# Mutating a minibinder against archaeal signal peptidase I

The target is signal peptidase I from Archaea.

Target sequence: MEVLKGNFNEGNEKHRGWIIGHFIDEKSPFHSKDFEIKWGRYKKGDSKISIGKNLKSETLTIMIHGRLKIIFPEYKKTFILDKEGDYLFFPKNISHSWVAEEDCMIIGIRWPSIPNDQKIV

Starting binder: DDEYEVVRNNSREGLEKYAKEFKQMIPELTAAAKKAGGKEKKKLEEKVKGYELRLIAVEMMLASLAEQQQ

Structure prediction before any mutation:
Amino acid sequence: MEVLKGNFNEGNEKHRGWIIGHFIDEKSPFHSKDFEIKWGRYKKGDSKISIGKNLKSETLTIMIHGRLKIIFPEYKKTFILDKEGDYLFFPKNISHSWVAEEDCMIIGIRWPSIPNDQKIV
Amino acid sequence: DDEYEVVRNNSREGLEKYAKEFKQMIPELTAAAKKAGGKEKKKLEEKVKGYELRLIAVEMMLASLAEQQQ
């Protein structure tokens, strides 16, 4: 049994903020096929221009601080996360994008963690 | 896939440039799709749909930025 203490603000750029999932070395306690977690730190103005969707996984985004606009262009809907604890869940196979309207810290969770599950629309 | 395009510190002018590019690409790809057949046609039609969705998203980003600058 191994107890680990650390800080995700350090050394997590290898997987663009994703800290748990199938893409982590199998020997690591942070490897998982059941879910993946993102430690998402964004600067004001950061935006995702391409549109992505998860073919089979579901997503939960949790706001820690900041202001993040999540966009579903197929339905012309947006949702603002701007209070600690705000969350947005969305199902598989839905096109989405985002823009950070302020500096943000979010936690992103997708499940299950599947190789090649993300598609650029 | 790790090919998500993230634009750092994007401005209103930067987003407007993307919108213009997407508006120009859509008719070009649509015309190419009309000339293609089979799987190539379906691939091009999916690409057109993708650019249409990108344009919608960028326009929704622009609406937000204009409001905040007031």

None of these binders was made or assayed, so every structure and every effect on binding is a prediction.

## Round 1: V6→D + E46→W

V6→D + E46→W is computed to be neutral, and the starting design remains the baseline. In the binder's N-terminal loop, V6 packs against target W98, whereas aspartate only grazes the nearby target residues. That loss may be offset by binder V7 moving onto W98. Binder position 46, in helix 2, makes no lasting target contact with either side chain.

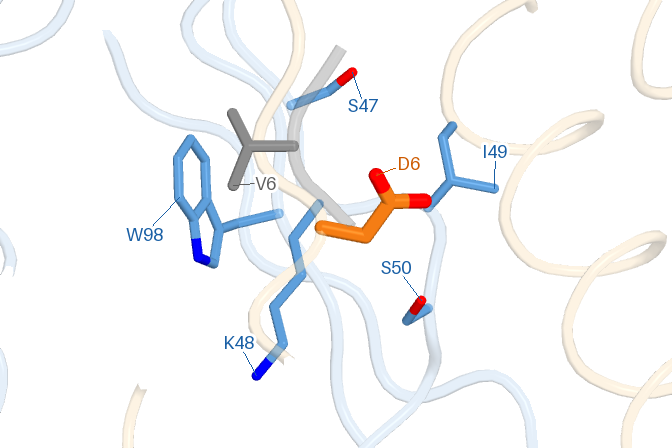
V6→D near target S47, K48 and W98, with the old side chain gray, the new one orange and target residues blue. In every panel, a dashed line is a polar contact in that particular model; the text counts only contacts that most of the models share.

## Round 2: V6→Y + N9→L

This pair is computed to be strongly unfavorable and is dropped. Tyrosine keeps the contact with target W98 and adds target Y42. Further along the loop, leucine packs on target I49, but the backbone hydrogen bond from N9 to target D46 disappears. Binder D2, Y4 and V7 also lose contacts, suggesting that the added bulk unsettles the loop, though either mutation could be responsible.

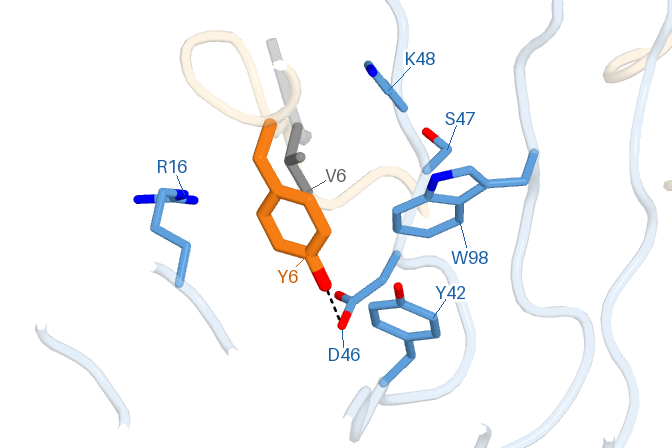
V6→Y beside target Y42, K48 and W98.

## Round 3: V6→L + V7→I

The computed effect is neutral, so the baseline stands. L6 turns to target R16, while I7 takes over target W98 and also touches D46. The backbone pairing with target S47 passes from binder position 7 to R8. The loop seems able to slip along the target at little cost.

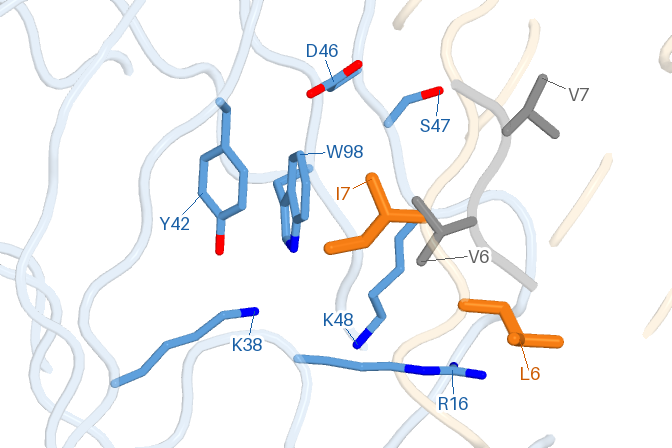
V6→L + V7→I near target R16, D46, S47 and W98, with the old binder laid onto the new pose.

## Round 4: R54→Q + A57→L

These helix 2 mutations are computed to make little difference and are not kept. Glutamine rests on target I51, as arginine did. Leucine packs against target I51, I71 and S97, which alanine hardly reaches. That largely nonpolar surface should suit leucine, but the binder's loop loses contacts with target D46, S47 and W98, perhaps cancelling any gain.

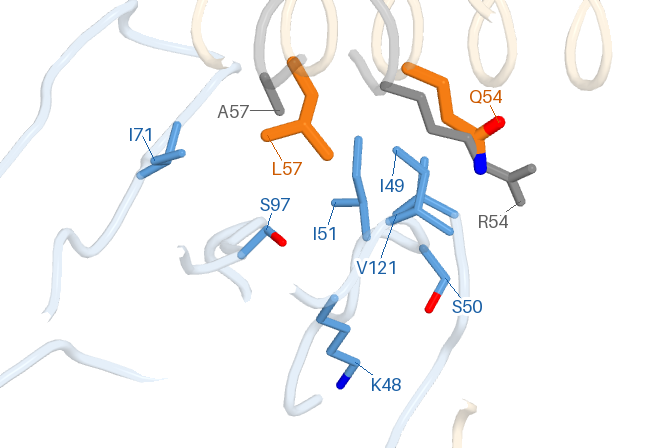
R54→Q + A57→L beside target I51, I71 and S97.

## Round 5: Y4→D + N10→A

This combination is computed to be unfavorable and is discarded. The ring of Y4 lies against target K48, Q118 and I120, while the short, charged aspartate finds no steady partner. A10 preserves the backbone pairing with target G45, but binder D2 and N9 lose hydrogen bonds. The missing ring is a plausible cause, although it is not tested alone.

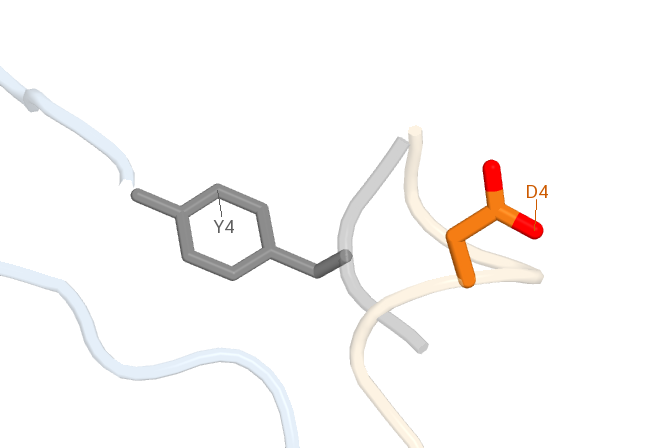
Y4→D, with the old binder laid onto the new pose and no target residue close enough to draw.

## Round 6: L15→D + M60→L

The pair is computed to be unfavorable, leaving the baseline unchanged. In helix 2, M60 spreads across target I71, K76, K77 and T78 and makes a backbone hydrogen bond to target K69. Leucine retains only I71 and T78, and the binder shifts. Position 15, in helix 1, skims target S47 and I49 either way. Leucine's shorter reach may matter, as may the new charge in helix 1.

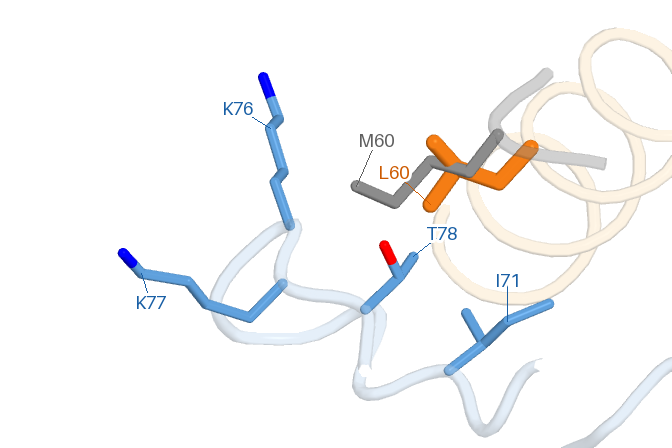
M60→L beside target I71, K76, K77 and T78.

## Round 7: E3→D + M60→F

E3→D + M60→F is computed to be favorable and becomes the baseline. E3 only brushes target R16, whereas D3 makes a backbone hydrogen bond to it, replacing one from binder D2, and forms salt bridges with target K38 and K48. F60 keeps the bond to target K69 and covers I71, K76 and T78. Acid meets lysine and a ring meets nonpolar surface, so either mutation could contribute.

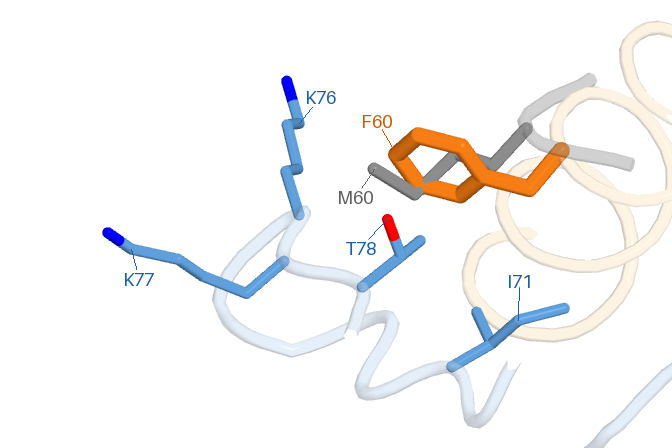
M60→F against target I71, K76, K77 and T78.

## Round 8: E5→I + R8→K

Computed binding is essentially unchanged, and neither loop mutation is adopted. I5 keeps the backbone pairing with target I49 and adds packing on S50. K8 scarcely reaches target D46, against which arginine packs, so a small gain and a small loss may balance.

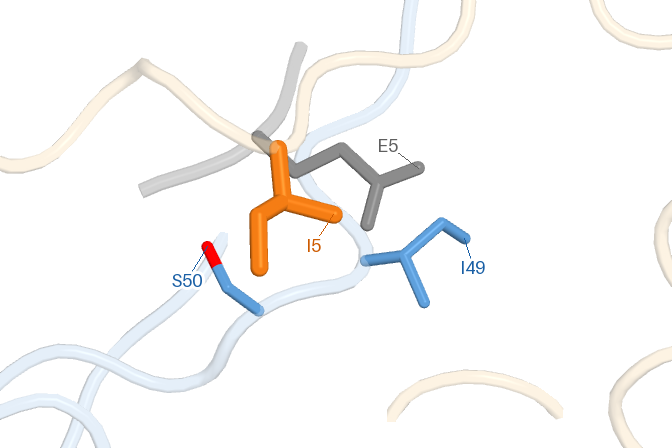
E5→I beside target I49 and S50.

## Round 9: F60→M + L65→F

This pair is computed to be neutral, so F60 stays. Methionine reproduces the ring's contacts with target K69, I71, K76 and T78. Near the end of helix 2, F65 packs on target G45, which leucine barely reaches. Position 60 appears to accept either large nonpolar residue, hinting that D3 matters in round 7, though F65 clouds the comparison.

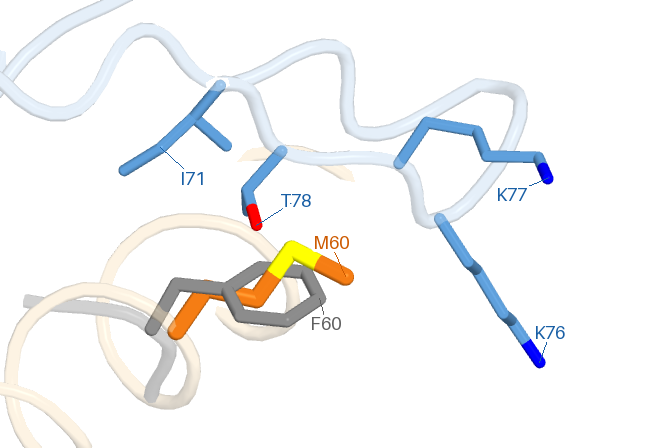
F60→M against target I71, K76, K77 and T78.

## Round 10: A57→L + F60→E

The result is computed to be highly unfavorable, and the baseline holds. L57 packs on target I49, I51, I71 and S97. E60 forms a salt bridge with target K69 but loses K76, and binder M61 leaves target I71. Since L57 is tolerated in round 4, the likelier problem is a carboxylate on the nonpolar patch around I71.

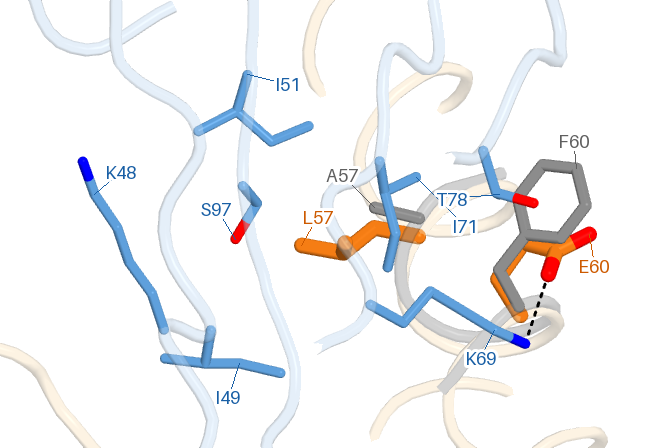
A57→L + F60→E among target I51, K69, I71 and T78.

## Round 11: N10→D + A57→I

Together these are computed to be strongly unfavorable and are rejected. In the baseline, N10 hydrogen-bonds to target G45 and S47, and A57 sits lightly by target I51, I71 and P73. The variant has no reliable pose, so contacts cannot explain the result. Aspartate might be repelled by target D46, or β-branched isoleucine might fit the helix poorly.

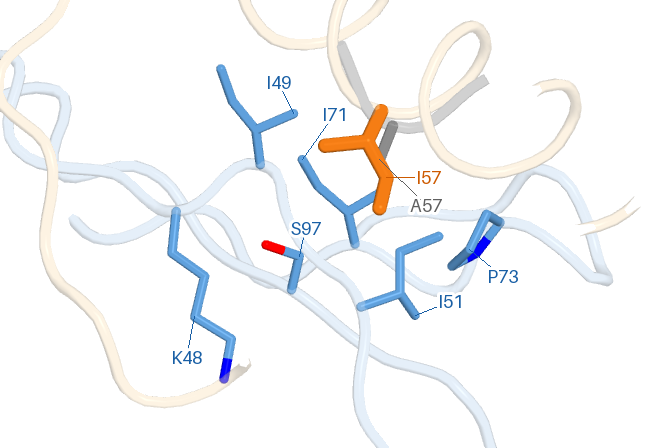
A57→I near target I51, I71 and P73.

## Round 12: Y4→H + R8→D

The computed outcome is neutral, and the pair is set aside. Y4 packs on target G52 and Q118 through I120, while histidine moves to target W18 and F23. D8 trades packing on target D46 for backbone pairing with S47. New salt bridges from binder E5 to target K38 and K48 may compensate for the losses.

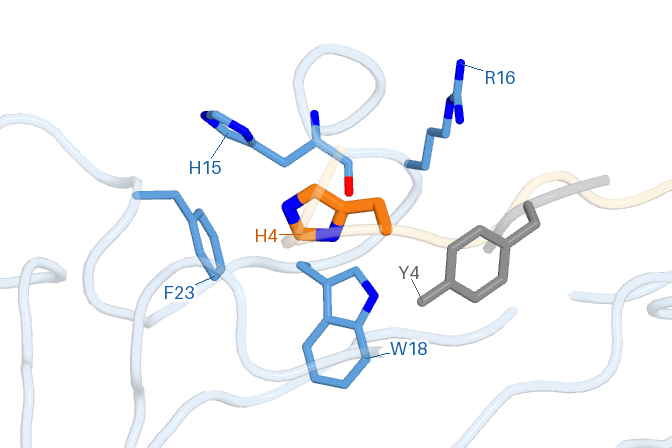
Y4→H near target W18 and F23, with the old binder laid onto the new pose.

## Round 13: Y4→D + R8→K

This combination is also computed to be neutral and is not retained. D4 gives up the tyrosine's packing but forms a salt bridge with target K38, while K8 again has little contact with target D46. Unlike in round 5, the aspartate finds a partner, which may be why the ring is dispensable here.

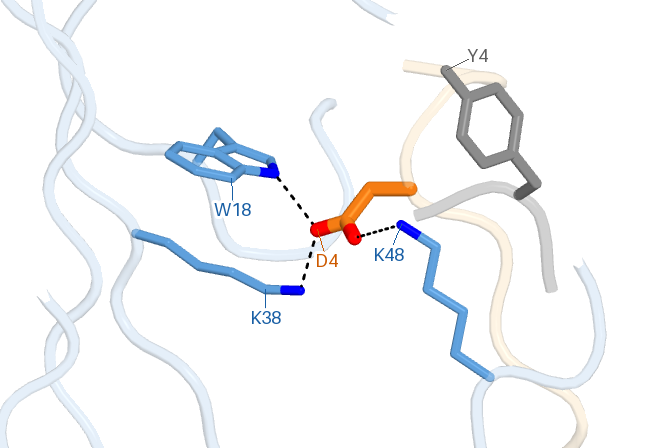
Y4→D near target W18, K38 and K48, with the old binder laid onto the new pose.

## Round 14: D1→A + V7→I

No appreciable change is computed, so the baseline remains. A1 packs on target F23, which aspartate only grazes. As in round 3, I7 faces target D46 and W98, giving up valine's contacts with S47 and I49. Binder M61 now packs on I49, possibly making up for it.

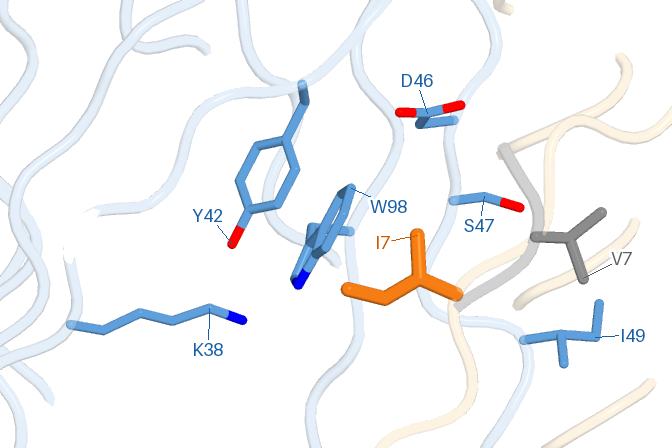
V7→I among target D46, S47, I49 and W98.

## Round 15: A57→E + F60→T

These mutations are computed to be very unfavorable and are dropped. No trustworthy pose emerges, so any explanation rests on the baseline, where both positions face target I71. Glutamate would bring charge to that nonpolar surface, and threonine would cover much less of it than phenylalanine.

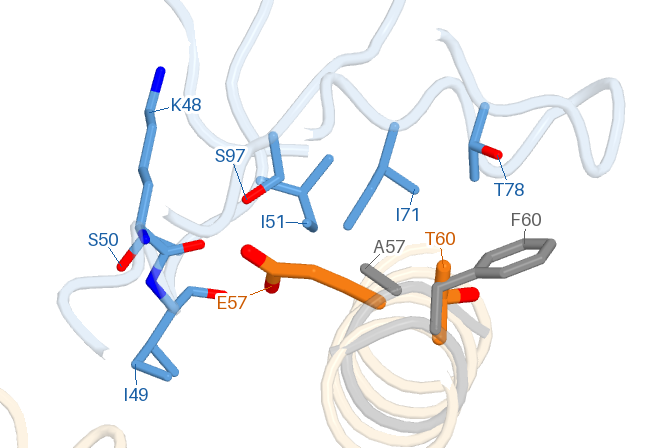
A57→E + F60→T near target I51, I71 and T78, with the variant laid onto the earlier design's pose.

## Round 16: E5→M + F60→D

The pair is computed to be strongly unfavorable and is not carried forward. M5 loses the backbone pairing with target I49. D60 forms a salt bridge with target K69 but abandons the packing on I71, K76 and T78. As in round 10, an ion pair seems a poor substitute for nonpolar coverage, although the loosened loop may share the blame.

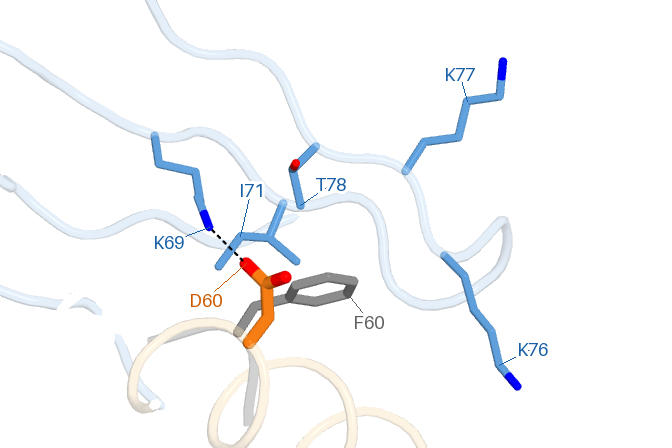
F60→D near target K69, I71, K76 and T78.

## Round 17: D1→N + V6→L

The computed effect is negligible, and the baseline is kept. L6 packs on target W98 just as valine does, a conservative exchange. Binder position 1 touches the target only lightly as either residue, so removing its charge probably costs little.

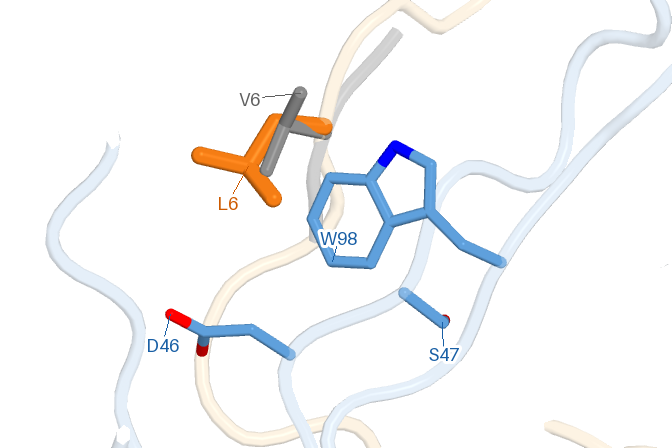
V6→L beside target D46, S47 and W98.

## Round 18: E5→I + N10→A

E5→I + N10→A is computed to be favorable and becomes the baseline. I5 packs on target I49 and extends the backbone pairing to S50, consistent with isoleucine's preference for extended chain. A10 loses the hydrogen bond to target S47 but stays paired with G45. Binder D1 gains a salt bridge with target R16. Neither mutation brings a gain with its earlier partner, so the credit stays with the pair.

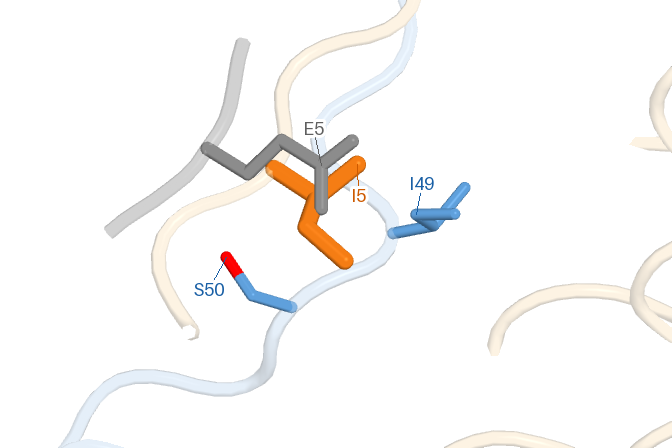
E5→I beside target I49 and S50.

## The resulting design

The best design overall carries E3→D + E5→I + N10→A + M60→F. It is computed to be far more favorable than the start, with a confidently predicted interface.

Final binder: DDDYIVVRNASREGLEKYAKEFKQMIPELTAAAKKAGGKEKKKLEEKVKGYELRLIAVEFMLASLAEQQQ

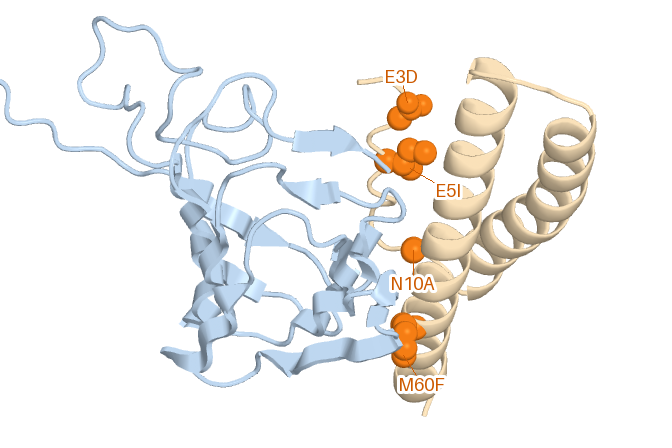
The final complex, with the target pale blue, the binder pale orange and side chains that differ from the start as orange spheres.

## What the target wants

The predictions favor an extended binder loop whose positions 5, 7 and 10 pair through the backbone with target I49 and S50, S47 and G45, respectively. Isoleucine at 5 together with alanine at 10 suits this arrangement, as does valine or leucine at 6 against target W98. Acidic residues near the binder's N-terminus can meet target R16, K38 and K48, though the partners vary.

On helix 2, the predictions favor phenylalanine or methionine at 60, over target I71, K76 and T78. Binder M61 packs alongside on target I49, I71 and V99, and position 57 accepts alanine or leucine. Polar S64 and Q68 complete the edge at target K69 and E101.

The clearest thing to avoid is an acidic or small polar residue at 60, even one that gains a salt bridge. Leucine at 60, isoleucine or glutamate at 57, aspartate at 10 or 15, and tyrosine at 6 with leucine at 9 also warrant caution, though each is computed to be unfavorable only as part of a pair.